The target is L-rhamnose mutarotase from Microbacteriaceae.

Target sequence: MRVALHSMIIGGAVEGYVTHHADIPEELRVLFREAGIADWTIWRSGLHLFHLVECDDFAHAMSIVQPHPANERWQRNIGRFVDGFFGPDGEVAFSPIERVWSMKGQLSGSE

Starting minibinder sequence: LKALFAELHNAILAARRANGITVMVGKAELQPDGLLSQGLTLDLPTGKTVLITVREPTKEALTREAIRALREAVERFEREARQ

Predicted starting complex, target first:
């Protein structure tokens, strides 16, 4: 499955955010793979970040990743740059944003 | 409701700026009893993590309670830091 997320960078923190994401720690990459995350891409437009996560089961993957010490260390490392996550209606929450359309989903007739 | 989202967002930013507290707000989940449930995770500069769970019947009430609970937790941290 593919999941989209929206987050924001704190004003003035773009360079710090980008620099820290140049080389994600090995322990975190291993954790992602073990949690069933096949890929995680982040795009930036100004202070807005858009995430695409490819995984077997996003809710399950997050239940493994979020409490894990490798992720906790990473979140503390980048926390000074990150404003937070925003849901499909603008709520401040770690909520996947709405998939309006998918070409693959339309062709399969399932999404 | 938009104003409440902005108020919560500002409270989160204030906690970071004033106290070095990082706040992550989880997805609001509809529970079998009809209430919405939402978790807030506060990472304190001491290395401790505080979990807050709020439960309310609507997104509006949930967001109000999240703001209140966050401010109370921040005030508690500030009181303890002064001791």
């Amino acid at each position: 499955m593919r999941v989209a997320l929206h987050s924001m960078i704190i004003g003035g923190a773009v360079e710090g955010y980008v620099t820290h994401h140049a080389d994600i720690p090995e322990e975190l990459r291993v954790l992602f793979r073990e949690a069933g995350i096949a890929d995680w891409t982040i795009w930036r437009s100004g202070l807005h970040l858009f995430h695409l996560v490819e995984c077997d089961d996003f809710a399950h993957a997050m239940s493994i990743v979020q409490p894990h010490p490798a992720n906790e260390r990473w979140q503390r490392n980048i926390g000074r740059f990150v404003d937070g996550f925003f849901g499909p209606d603008g709520e401040v929450a770690f909520s996947p944003i709405e998939r309006v359309w998918s070409m693959k989903g339309q062709l399969s007739g399932s999404e | 409701l938009k104003a409440l989202f902005a108020e919560l967002h500002n409270a989160i930013l204030a906690a970071r700026r004033a106290n070095g507290i990082t706040v992550m707000v989880g997805k609001a989940e509809l529970q079998p009893d009809g209430l919405l449930s939402q978790g807030l995770t506060l990472d304190l500069p001491t290395g401790k993590t505080v979990l807050i769970t709020v439960r309310e019947p609507t997104k509006e009430a949930l967001t109000r309670e999240a703001i209140r609970a966050l401010r109370e937790a921040v005030e508690r941290f500030e009181r303890e830091a002064r001791q």

All structures and binding effects described here are predicted by computation, and none has been measured.

Is swapping the binder's Arg16 to Phe predicted to gain affinity? No, predicted affinity falls. Arg16, in the first helix, rests against target Ile10 and hydrogen-bonds to the backbone of target Gly79 and Val82. With Phe, the binder has no reliably modelled placement. A ring cannot donate those hydrogen bonds and carries no charge, which may explain the loss. The starting design remains the running best.

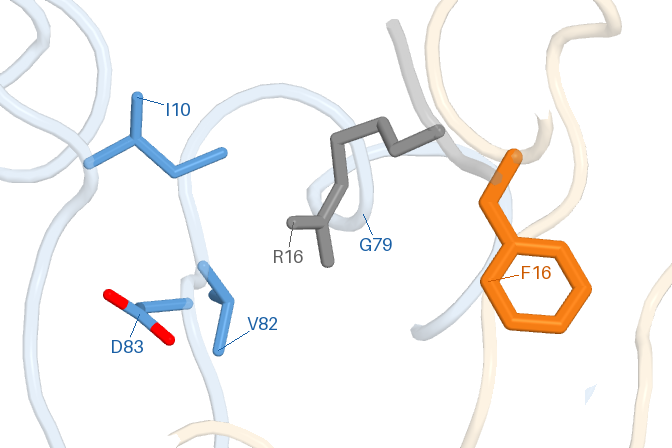
Binder Arg16 (gray) to Phe (orange), overlaid on the earlier design's pose, with target Ile10, Gly79, Val82 and Asp83 in blue. Here and below, any dashes link polar atoms that lie close in one sampled model; only those that persist from model to model count as bonds in the text.

Is the Leu13 to Arg design predicted to be the better binder? Yes, it ranks above the start. Leu13, in the binder's first helix, only grazes target Asp83, whereas Arg forms a salt bridge with it. Binder Arg16 also pairs with Asp83 now, giving up its hydrogen bonds to the backbone of target Gly79 and Val82. Positive charge around this carboxylate seems worth the trade, and Arg13 is carried forward.

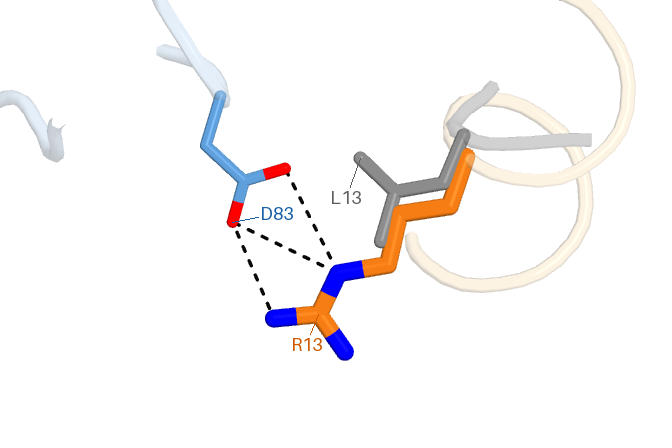
Binder Leu13 to Arg, shown with target Asp83.

Does swapping the binder's Thr22 to Asn damage the interface? No, binding is expected to hold. In the first strand, either small polar side chain lies against target Gly79, so little changes. The running best keeps Thr22.

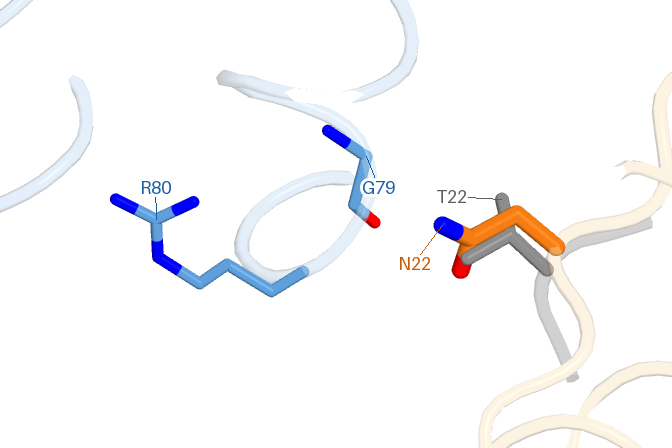
Binder Thr22 to Asn, shown with target Gly79 and Arg80.

Does the binder gain predicted affinity from Phe5 to Met? No, the swap lowers it. Phe5, early in the first helix, lies across target loop residues Gly90 and Glu91, while Met reaches only Glu91. Elsewhere, binder Val25 loses target Val92, and binder Asp43 and Thr49 lose contacts with target Arg76. A flat, rigid ring may seat the binder on this loop better than a flexible chain does. Phe5 stays.

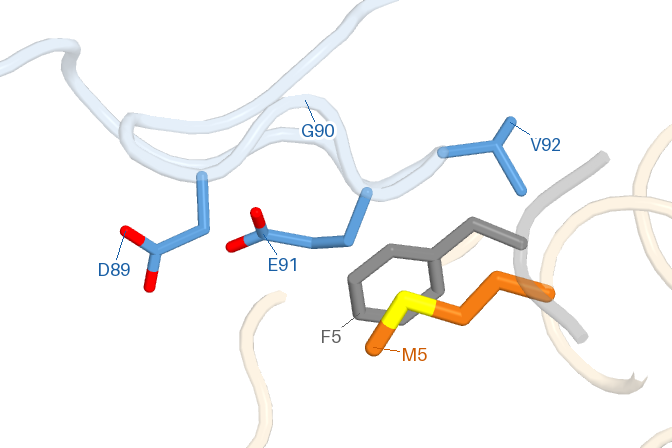
Binder Phe5 to Met, shown with target Asp89, Gly90, Glu91 and Val92.

Is the binder with Leu44 to Ala predicted to beat the running best? No, the two are predicted to be comparable. In the third strand, Leu and Ala alike only brush target Arg76, suggesting that this side chain contributes little. Binder His9 gains a hydrogen bond to the backbone of target Asp83, while binder Asp43 comes near the like charge of target Glu72. The swap is not kept.

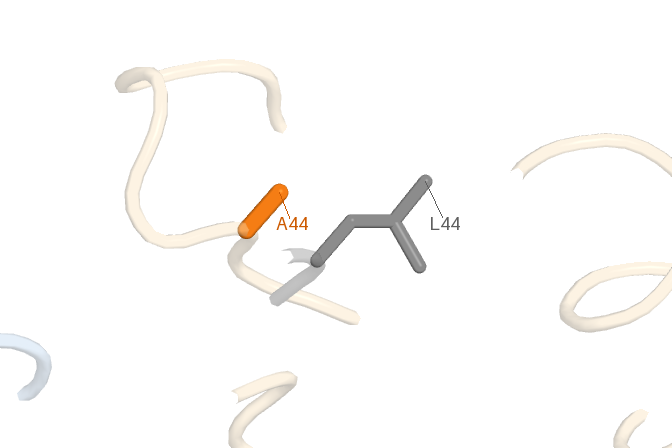
Binder Leu44 to Ala, with no target residue close enough to be drawn.

Would Arg13 to Gln in the binder harm the interface? Yes, predicted binding suffers. Gln still reaches target Asp83, but a neutral hydrogen bond replaces the salt bridge. This suggests that the charge matters here, beyond simply having a polar group within reach. The running best retains Arg13.

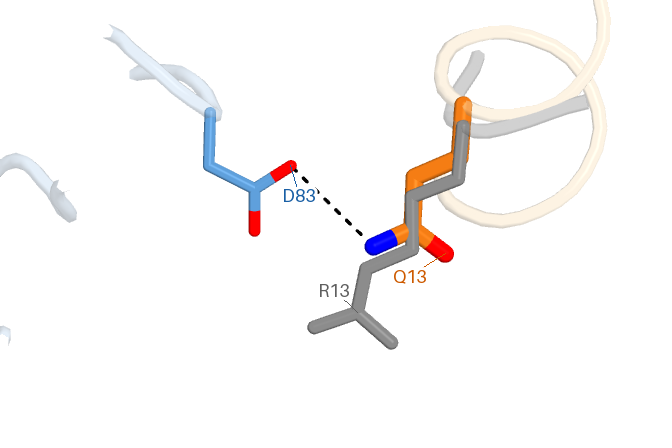
Binder Arg13 to Gln, shown with target Asp83.

Is the binder's Val25 to Met swap expected to raise affinity? No, computed affinity drops. Val25, in the first strand, nestles against target Val92 and Ala93 while its backbone hydrogen-bonds to that of target Phe94. Met preserves the backbone pairing and the Val92 contact but loses Ala93, and a salt bridge gained between binder Lys59 and target Asp89 does not make up the difference. A side chain branched near the backbone probably suits this strand better, and Val25 stays.

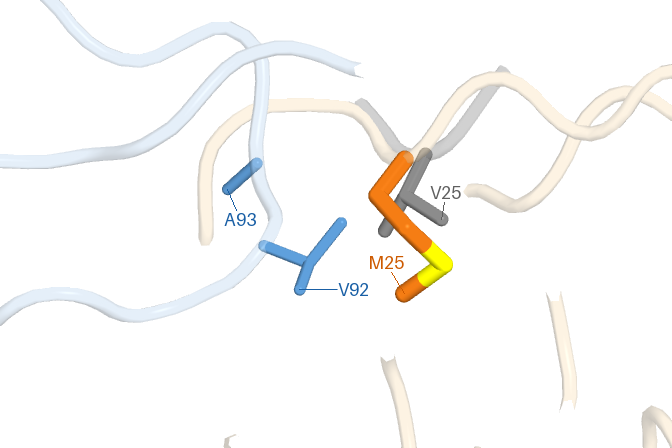
Binder Val25 to Met, shown with target Val92 and Ala93.

Is the Arg16 to Trp design predicted to be the stronger binder? No, it is predicted to be far worse. In the running best, binder Arg16 contacts target Ile10 and forms a salt bridge with target Asp83. The Trp design yields no dependable arrangement of the complex, so its contacts are unknown. Like Phe, Trp is bulky and uncharged where the target appears to favor a slender, positive side chain. Arg16 is retained.

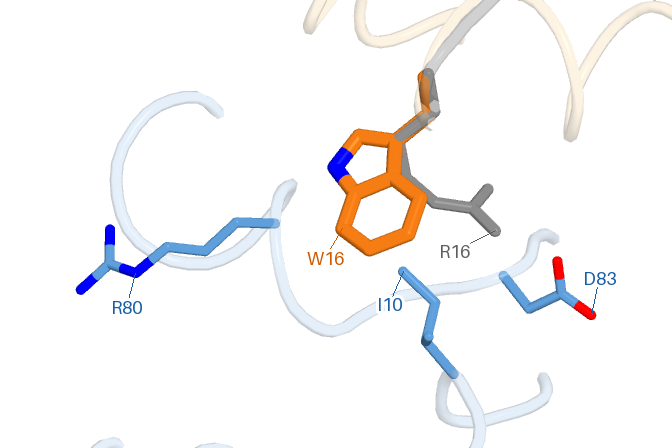
Binder Arg16 to Trp, overlaid on the earlier design's pose, with target Ile10, Arg80 and Asp83.

Does the binder's Gly26 to Ala swap weaken the interface? No, modelled binding is about the same. This loop position skims target Ala93 and Phe94 with or without the added methyl group. The hydrogen bond from binder Thr49 to target Arg76 disappears at no evident cost. The running best keeps Gly26.

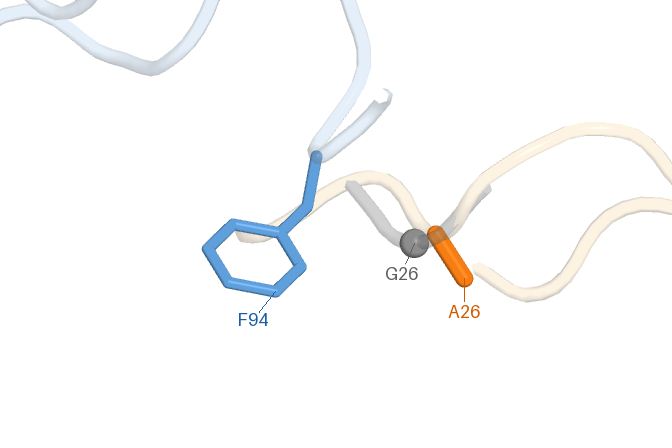
Binder Gly26 to Ala, shown with target Phe94.

Does swapping the binder's Phe5 to Leu improve predicted affinity? No, it causes a large predicted loss. Phe5 covers target Gly90 and Glu91, but with Leu the binder cannot be placed with any certainty. Since Met also falls short, hydrophobic character alone seems insufficient. Glycine leaves the target's backbone exposed, and an aromatic face may be especially suited to lying on it. Phe5 remains.

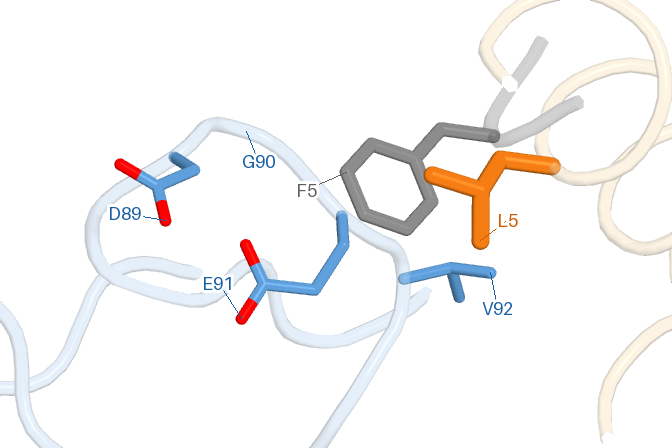
Binder Phe5 to Leu, shown with target Asp89, Gly90, Glu91 and Val92.

Is a binder carrying Arg13 to Asn predicted to outdo the running best? No, it is predicted to bind less well. The salt bridge with target Asp83 gives way to a marginal contact. Asn is short and neutral, and its result agrees with those for Leu and Gln in pointing to a need for reach and positive charge. Arg13 stays.

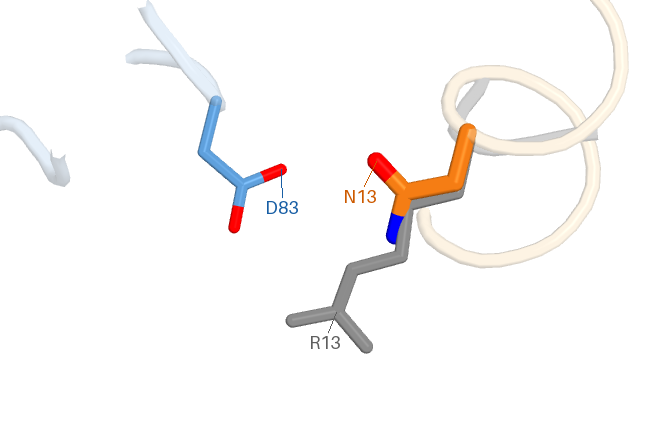
Binder Arg13 to Asn, shown with target Asp83.

Would swapping the binder's Leu51 to Arg damage the interface? No, it is predicted to benefit binding. Leu51, in the fourth strand, has no lasting contact with the target. Arg extends to Glu72 on a target helix and forms a salt bridge, so the gain plausibly comes from giving an idle position a charged partner. This design, with Arg13 and Arg51, becomes the running best.

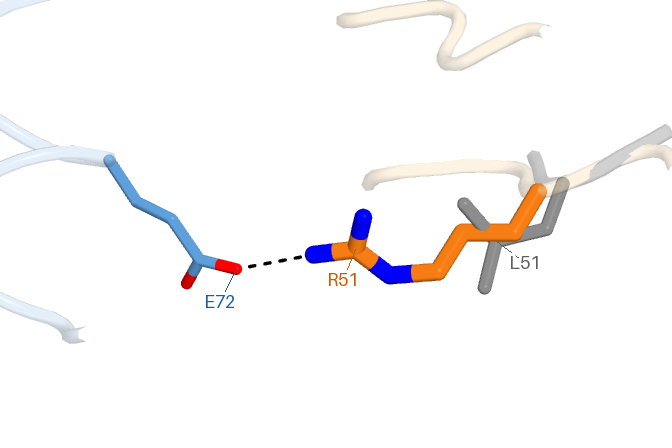
Binder Leu51 to Arg, shown with target Glu72.

Is Leu44 to Met in the binder expected to add affinity? No, predicted affinity is essentially unchanged. Leu makes glancing contact with target Arg76, and Met makes no persistent contact at all, although binder His9 now leans on target Asp83. As with Ala, the side chain at position 44 appears to matter little. Leu44 is kept.

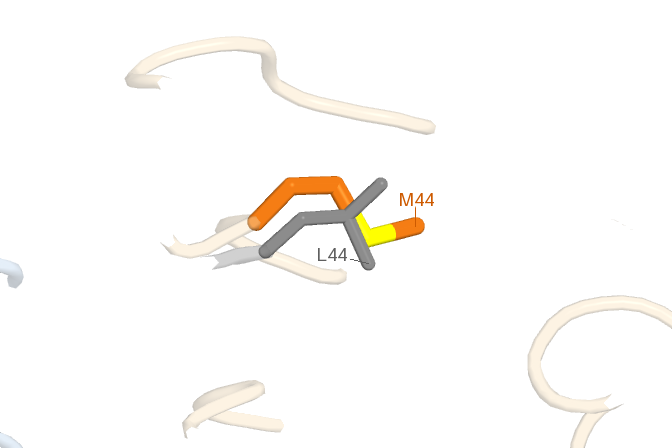
Binder Leu44 to Met, with no target residue near enough to appear.

Is the Asp43 to Tyr design predicted to be the better binder? Yes, and by a large margin. Asp43, in the binder's third strand, touches target Arg76 and forms a salt bridge with it. Tyr instead lies against Glu72 and Gln75 on the target helix. Binder Thr41 gains a hydrogen bond to target Gln66, and binder His9 gains one to the backbone of target Asp83. His9 also picks up contact with target Val92 as binder Leu8 loses it. The broad ring probably covers the helix better, and removing a negative charge near target Glu72 may help too. Tyr43 joins the running best.

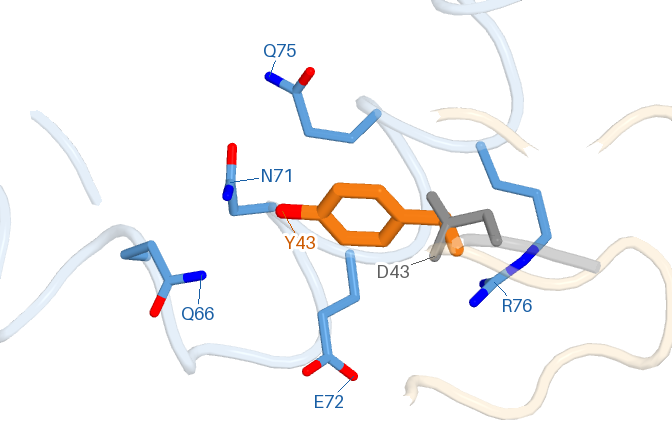
Binder Asp43 to Tyr, shown with target Gln66, Asn71, Glu72, Gln75 and Arg76.

Does His9 to Leu in the binder's first helix hurt the interface? No, binding is predicted to hold. His9 hydrogen-bonds to the side chain and backbone of target Asp83 and sits against target Phe86 and Val92. Leu keeps only Phe86, while binder Leu8 regains Val92. Binder Thr41 and Arg51 lose hydrogen bonds to target Gln66, though Arg51 gains one to its backbone. The contacts do not readily explain why these losses cost so little. His9 stays.

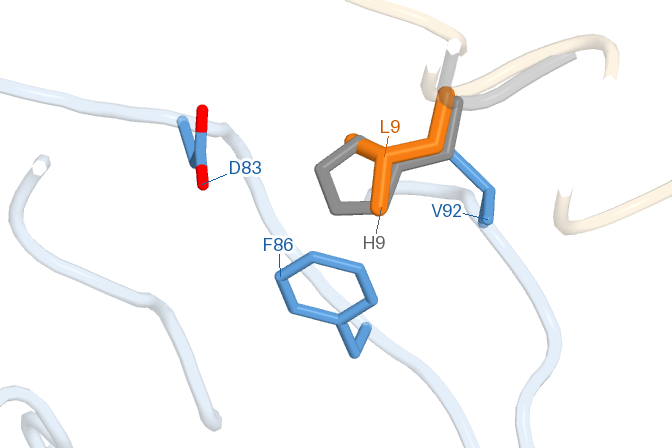
Binder His9 to Leu, shown with target Asp83, Phe86 and Val92.

Does the binder gain computed affinity from Val25 to Ile? No, it stays about level. Ile loses contact with target Val92 but keeps target Ala93 and the backbone hydrogen bond to target Phe94. Unlike Met, it shares Val's branching next to the backbone, which may be why it is tolerated. The running best keeps Val25.

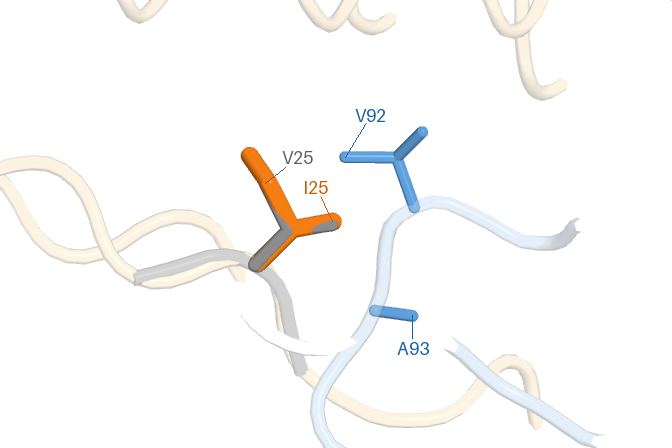
Binder Val25 to Ile, shown with target Val92 and Ala93.

Is the binder with Ile12 to Val predicted to bind more tightly? No, it is predicted to be comparable. Ile12, in the first helix, scarcely reaches target Val92, and the shorter Val has no stable target contact. So faint a contact apparently adds little, and Ile12 is retained.

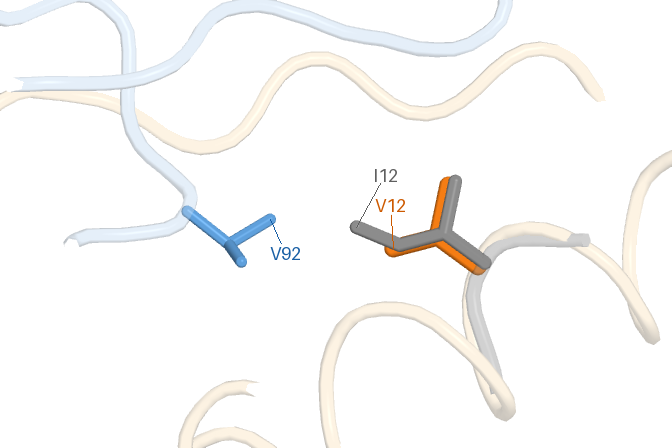
Binder Ile12 to Val, shown with target Val92.

The best design overall combines Leu13 to Arg, Leu51 to Arg and Asp43 to Tyr. It is predicted to bind far better than the start, and its interface is modelled with confidence.

Final binder sequence: LKALFAELHNAIRAARRANGITVMVGKAELQPDGLLSQGLTLYLPTGKTVRITVREPTKEALTREAIRALREAVERFEREARQ

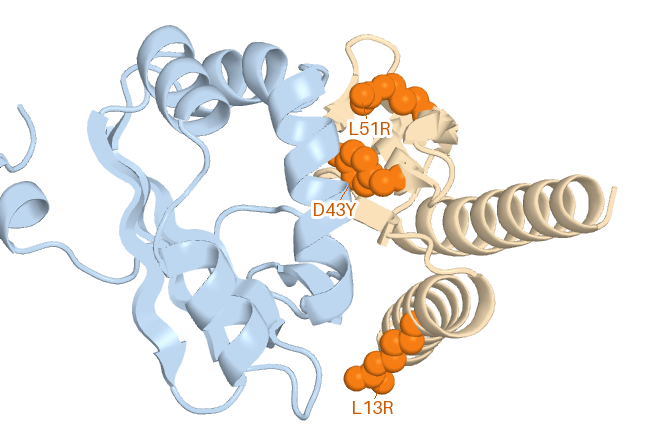
The whole final complex, with the target in pale blue, the binder in pale orange and the side chains that differ from the start as orange spheres.

Against this target, the predictions favor long, positive side chains facing its acidic residues: binder Arg13 and Arg16 at target Asp83, and binder Arg51 at target Glu72. They favor aromatic rings at binder position 5, over target Gly90 and Glu91, and at position 43, against target Glu72 and Gln75. Binder position 25 does best with Val or Ile, which contact target Ala93 while the backbone pairs with target Phe94. In the final model, target Arg76 is held by binder Thr49 and the backbone of binder residues 44, 47 and 48.

The predictions disfavor neutral replacements at binder position 13, aromatic rings at 16, Met or Leu at 5, and Met at 25. Binder positions 9, 12, 22, 26 and 44 tolerate the swaps tried, but show no predicted gain from them.